The target is a cupin domain-containing protein: MAAIGNPLSKTTATPNVNAVDAREIPELDPQPRDADGHGYVDFLASDKLSVGLAVWPRGATDHQRPHSEDEVYYVIEGRGTIRVADEDRLVQPGSLIFVGAGVEHRFHDIEDDLRVLVFWAPPHATRS

The starting antibody Fv, heavy chain (HC) and light chain (LC): VH: QVQLVQSGAEVKKPGASVKVSCKAFGYTSTNKIMHWVRQAPGQGLEWVGWISLSDGEINYAQKFQGRVTMTRDTSISTAYMELSRLRSDDTAVYYCARKEIDELTDERKEYWGQGTMVTVSS VL: DIQMTQSPSSVSASVGDRVTIACRASQSVLNYLNWYQQRPGKAPQLLIYAASTLRSGVPSRFSGSGSGTDFTLTINSLQPEDFATYYCQQSIGWKTTFGGGTKLEIK

The site is a patch of strands and loops. Target residues 83–89 place acidic Asp86, Glu87 and Asp88 between Arg83 and Arg89, and mostly face the HC. Residues 100–109 offer Val103 and Glu104 to the LC and Arg106 to the HC.

Numbering is sequential along each chain, and residues without an HC or LC label belong to the target. All structures and effects on binding are computed predictions, not measurements. Each variant is made from the best design so far, the template, and compared with it.

## Variant 1: HC Asn31Tyr

In CDR-H1, HC Asn31 hydrogen-bonds to the Asp86 backbone and rests against Glu87. Tyrosine makes predicted binding much weaker. The new side chain cannot be placed reliably; perhaps it is too large to sit so near the target backbone.

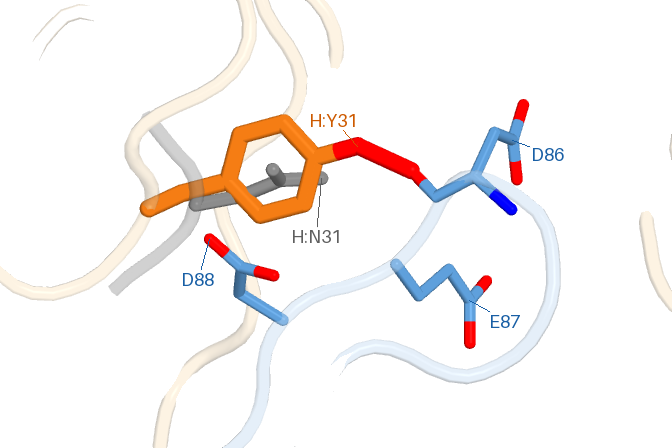
HC Asn31Tyr, with the old side chain gray, the new one orange, and target Asp86, Glu87 and Asp88 blue. Only one of the repeated predictions is pictured each time, with dashes for its possible hydrogen bonds; the text goes by what most predictions agree on, which may be fewer bonds.

## Variant 2: LC Gly93His

LC Gly93, in CDR-L3, only grazes Ala85, Asp86 and Glu104. If histidine is introduced, the computed verdict is no real change. The ring meets Glu104 and backbone hydrogen bonds form to Asp88 and Glu104, but HC Asp55 loses its salt bridge to Arg83, possibly cancelling those gains. The template keeps glycine.

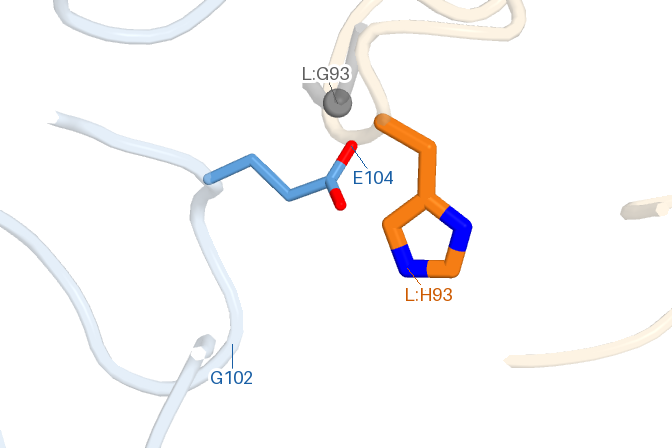
LC Gly93His beside target Gly102 and Glu104.

## Variant 3: LC Thr96Ser

Further along CDR-L3, LC Thr96 makes no lasting contact with the target. With serine, the modelled complex is tighter, and this becomes the template. Serine makes no consistent contact either, and HC Ser54 loses its hydrogen bond to Asp109, so the contacts do not explain the gain.

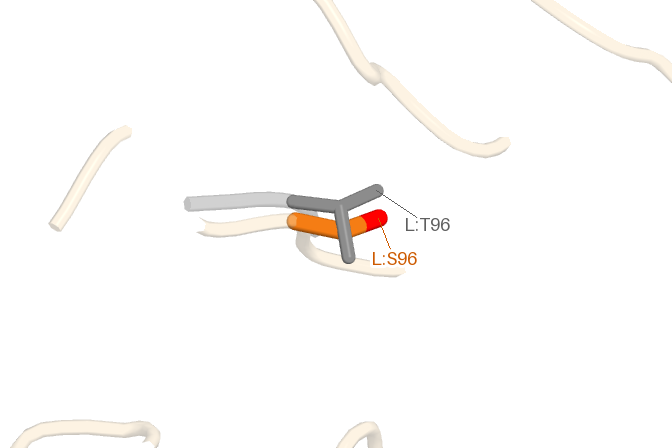
LC Thr96Ser, with no target residue near enough to draw.

## Variant 4: HC Arg108His

HC Arg108, in CDR-H3, forms a salt bridge with Glu87 while lying near the like-charged Arg89. Predicted affinity for the histidine variant goes down. The shorter, largely neutral side chain hardly reaches either residue, suggesting that the bridge is worth more than the repulsion costs.

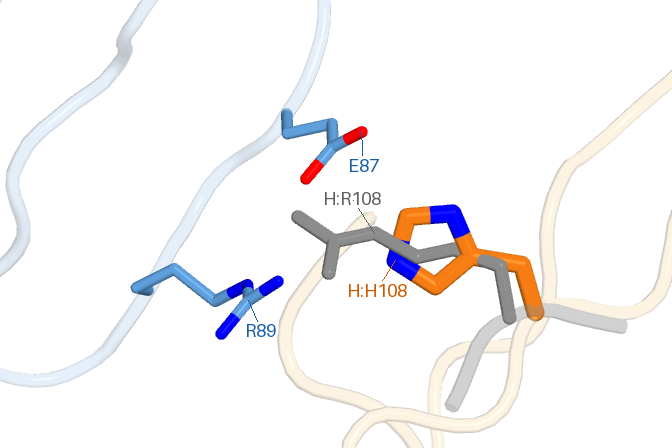
HC Arg108His with target Glu87 and Arg89.

## Variant 5: LC Trp94Phe

LC Trp94, in CDR-L3, lies against Arg83, Ala85, Glu104, His105 and Arg106, and hydrogen-bonds to the Ala85 backbone. My read of the prediction for phenylalanine is a gain in affinity, and the replacement is carried forward. The Ala85 hydrogen bond and Arg106 contact go, while the remaining packing and a backbone hydrogen bond to Glu104 survive. The smaller ring may simply fit more comfortably.

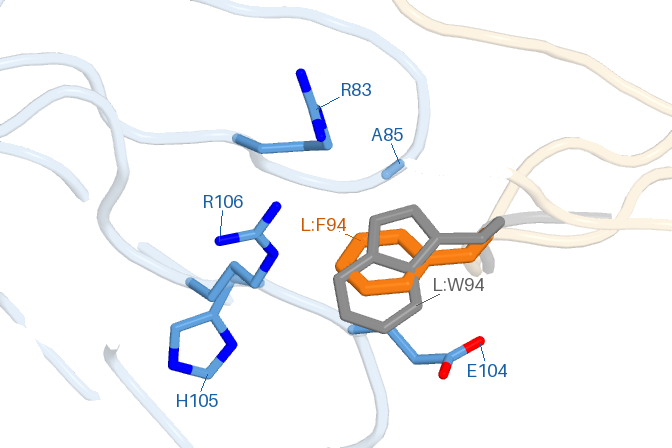
LC Trp94Phe among target Arg83, Ala85, Glu104, His105 and Arg106.

## Variant 6: HC Lys99Tyr

HC Lys99, in CDR-H3, pairs with both Asp86 and Glu87. Per the model, binding with tyrosine moves sharply downward. Tyrosine merely brushes Asp86, and although HC Arg108 picks up a bridge to that residue, it apparently cannot substitute for a positive charge between the acids.

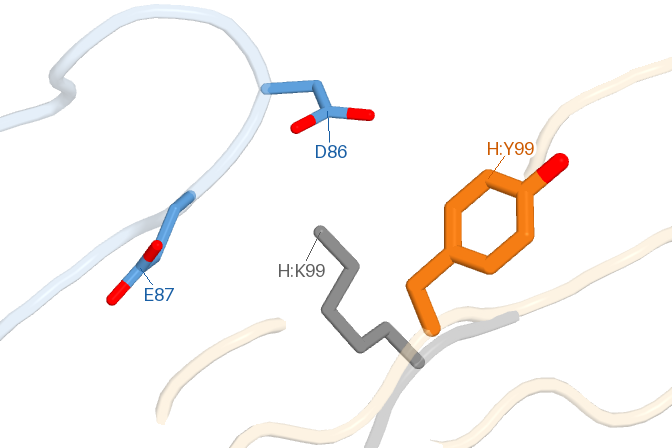
HC Lys99Tyr facing target Asp86 and Glu87.

## Variant 7: HC Asp55Arg

In CDR-H2, HC Asp55 forms salt bridges with Arg83 and Arg106, touches His108 and sits near the like-charged Asp109. Arginine makes computed binding far weaker. It pairs with Asp109, but the original bridges go, as does the hydrogen bond from HC Ser52 to Arg83. Satisfying the target's arginines seems to matter much more.

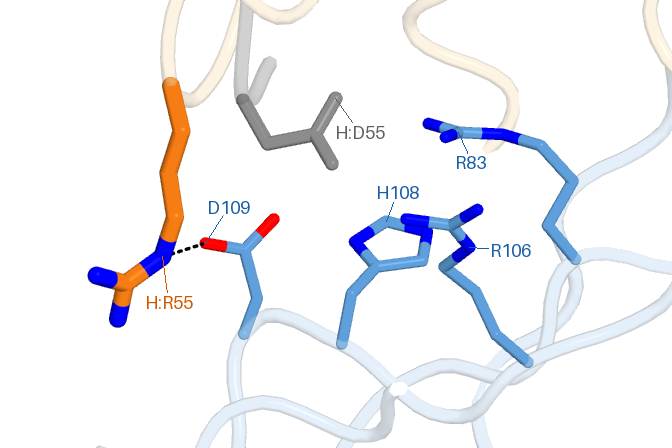
HC Asp55Arg with target Arg83, Arg106, His108 and Asp109.

## Variant 8: HC Ser52Thr

HC Ser52, also in CDR-H2, hydrogen-bonds to Arg83. If threonine is introduced, the predicted verdict is impaired binding. It keeps that bond and adds packing against Arg83, but HC Asp55 loses its Arg83 bridge and HC His35 its hydrogen bond to Asp86. The extra methyl probably crowds the arginine.

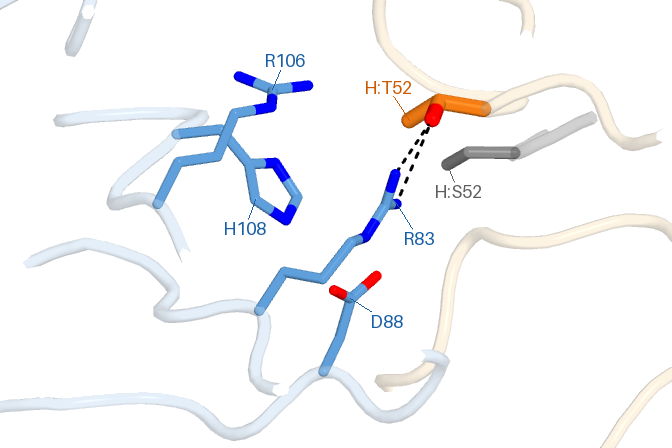
HC Ser52Thr near target Arg83, Asp88, Arg106 and His108.

## Variant 9: LC Gly93Phe

LC Gly93 still just skims Ala85, Asp86 and Glu104. With phenylalanine, the modelled complex is weaker. The ring reaches Pro66 and Glu104 and neighbouring LC Ile92 gains contacts, while HC Thr30 leaves Asp88. Since histidine is tolerated, glycine is not essential, and the contacts give no clear reason for the loss.

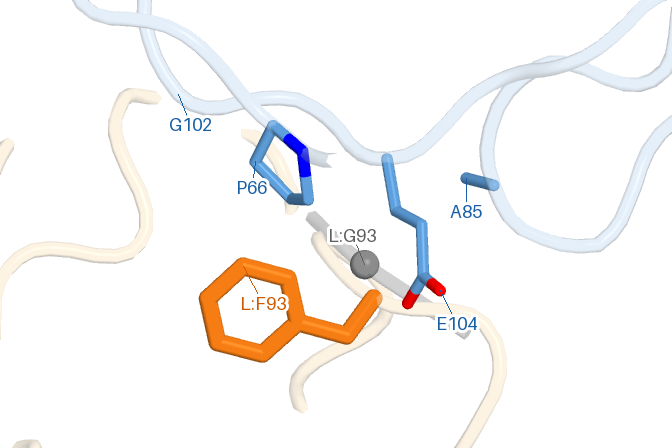
LC Gly93Phe with target Pro66, Ala85, Gly102 and Glu104.

## Variant 10: HC Leu104Glu

HC Leu104 lies in CDR-H3 without consistently touching the target. Predicted affinity for the glutamate variant stays about the same, and the template keeps leucine. Glutamate finds no partner either, which presumably explains why such different chemistry is tolerated.

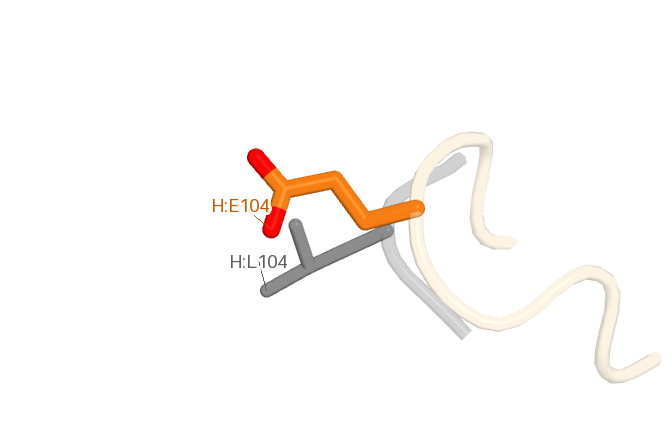
HC Leu104Glu, with no target residue within drawing distance.

## Variant 11: LC Ile92Arg

LC Ile92, in CDR-L3, leans on Val103. For arginine, I read the prediction as no real difference, so the template stands. Arginine only glances off Ala85, Gly102, Val103 and Glu104, suggesting that isoleucine's packing contributes little.

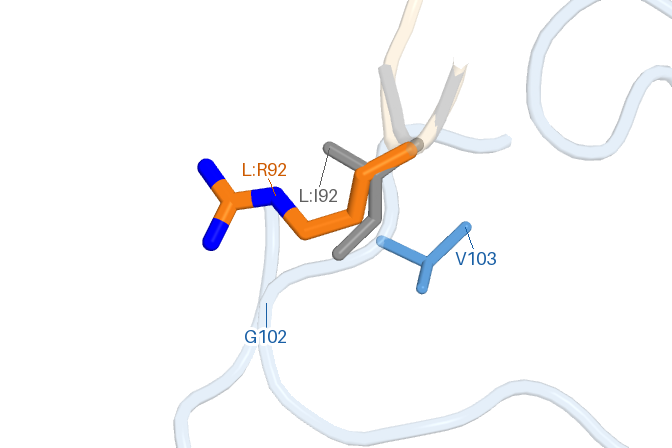
LC Ile92Arg beside target Gly102 and Val103.

## Variant 12: HC Ile101Lys

HC Ile101, in CDR-H3, sits against Glu87. Modelled binding with lysine falls far below the template's. The new charge lands near Arg89, and HC Lys99 loses its bridge and packing with Glu87. Both repulsion and the disturbed neighbour could contribute.

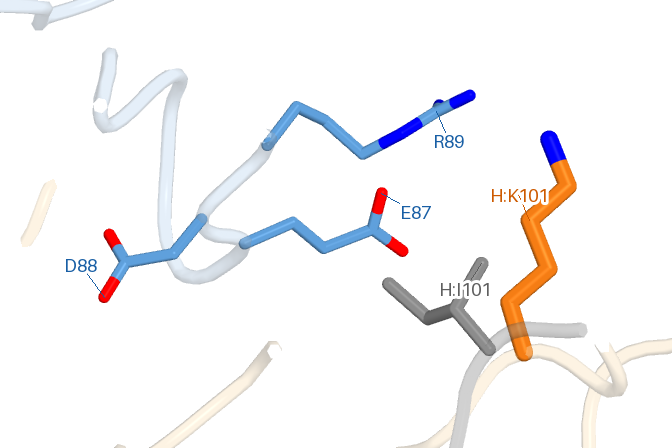
HC Ile101Lys with target Glu87, Asp88 and Arg89.

## Variant 13: HC Ser52Phe

This replacement removes the HC Ser52 hydroxyl that bonds to Arg83. It makes predicted binding much weaker. The ring contacts Arg83, Asp88 and His108, but the hydrogen bond is gone and, as with threonine, HC Asp55 loses its Arg83 bridge. Added bulk here appears to disrupt that pairing.

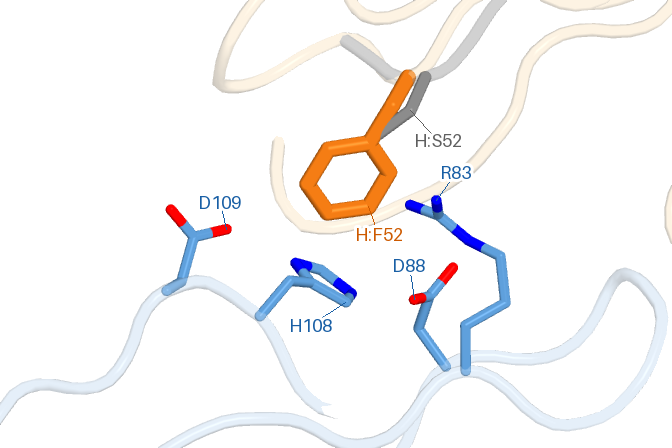
HC Ser52Phe among target Arg83, Asp88, His108 and Asp109.

## Variant 14: HC Ile101Gly

Glycine removes the HC Ile101 side chain that covers Glu87. The computed verdict is severe impairment. Glycine has no stable contact, and HC Lys99 again lets go of Glu87. Because this happens without any added charge, isoleucine probably helps hold that salt bridge in place.

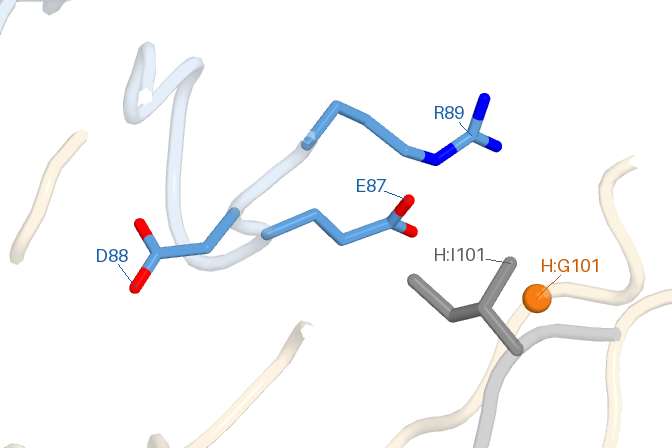
HC Ile101Gly opposite target Glu87, Asp88 and Arg89.

## Variant 15: LC Ile92Phe

LC Ile92 still rests on Val103. When phenylalanine is introduced, the predicted complex is tighter, and this becomes the template. The ring covers Gly102 as well as Val103, and HC Ile101 gains contact with Arg89. A flat aromatic face likely suits this loop better than isoleucine or flexible arginine.

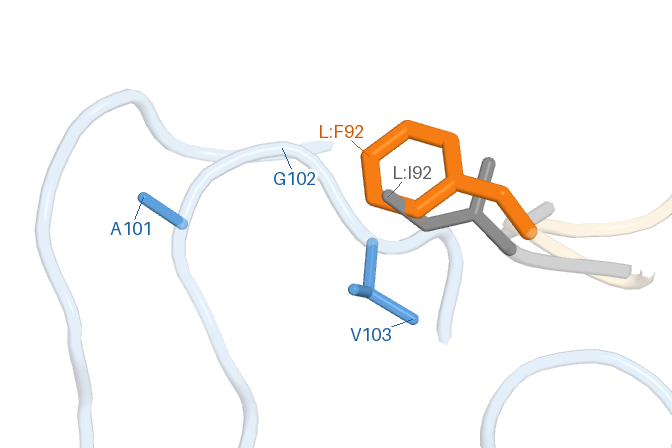
LC Ile92Phe with target Ala101, Gly102 and Val103.

## Variant 16: HC His35Lys

HC His35, in CDR-H1, touches and hydrogen-bonds to Asp86. Predicted affinity with lysine is essentially unchanged, and histidine stays. Despite its complementary charge, lysine makes no persistent contact, so the histidine's bond looks dispensable, perhaps because HC Lys99 already serves Asp86.

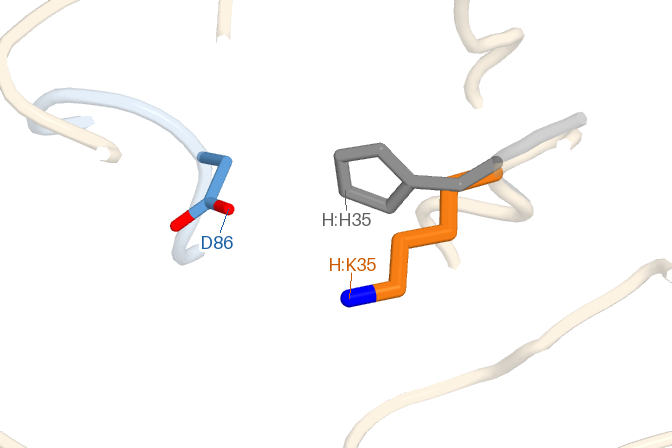
HC His35Lys near target Asp86.

## Variant 17: HC Asp55Tyr

Here a neutral ring replaces the HC Asp55 carboxylate that bridges Arg83 and Arg106. My read of the prediction is a large loss in affinity. Tyrosine lies against Asp109, and HC Ser54 regains its hydrogen bond there. As with arginine, engaging Asp109 apparently cannot repay the lost bridges.

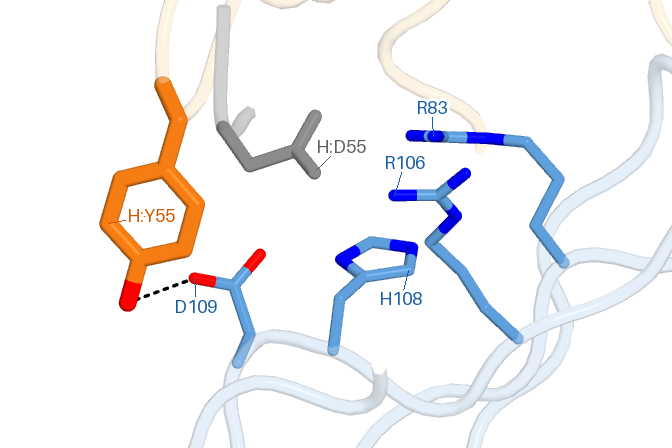
HC Asp55Tyr with target Arg83, Arg106, His108 and Asp109.

## What this target wants

The best design is variant 15, which combines LC Thr96Ser, LC Trp94Phe and LC Ile92Phe. Its interface is confidently modelled, and it is predicted to bind far better than the starting Fv.

Its sequence: VH: QVQLVQSGAEVKKPGASVKVSCKAFGYTSTNKIMHWVRQAPGQGLEWVGWISLSDGEINYAQKFQGRVTMTRDTSISTAYMELSRLRSDDTAVYYCARKEIDELTDERKEYWGQGTMVTVSS VL: DIQMTQSPSSVSASVGDRVTIACRASQSVLNYLNWYQQRPGKAPQLLIYAASTLRSGVPSRFSGSGSGTDFTLTINSLQPEDFATYYCQQSFGFKSTFGGGTKLEIK

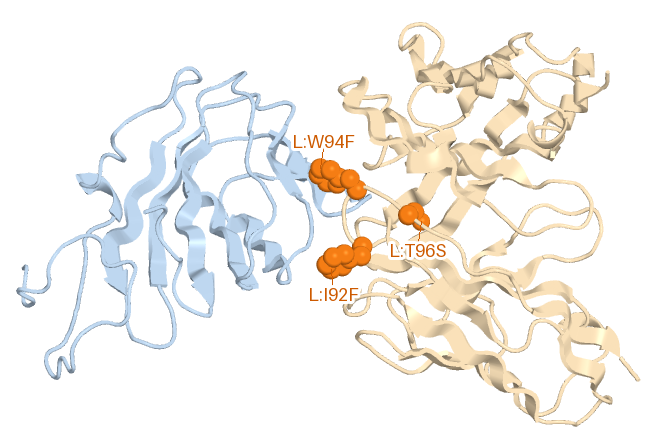
The final complex, with the target pale blue, the binder pale orange and side chains that differ from the start as orange spheres.

The predictions favor a heavy chain that matches the target's charges. That means an acid at HC 55 for Arg83 and Arg106, lysine at HC 99 for Asp86 and Glu87, and arginine at HC 108 for Glu87. Neighbours appear to support these pairs: a small serine at HC 52 and a hydrophobic isoleucine at HC 101. At HC 31, compact asparagine bonds to the target backbone. HC Glu57 and HC Asp106 also form salt bridges but are untested.

On the light chain, the predictions favor phenylalanine at LC 92, over Gly102 and Val103, and at LC 94, against Ala85 and its surroundings. Serine is preferred at LC 96 for no evident reason, while HC 35 and HC 104 tolerate the replacements tried.

The models argue against removing the paired charges, enlarging HC 52, putting tyrosine at HC 31 or phenylalanine at LC 93, and charging or stripping HC 101. Extra contacts generally fail to compensate when an existing salt bridge is the price.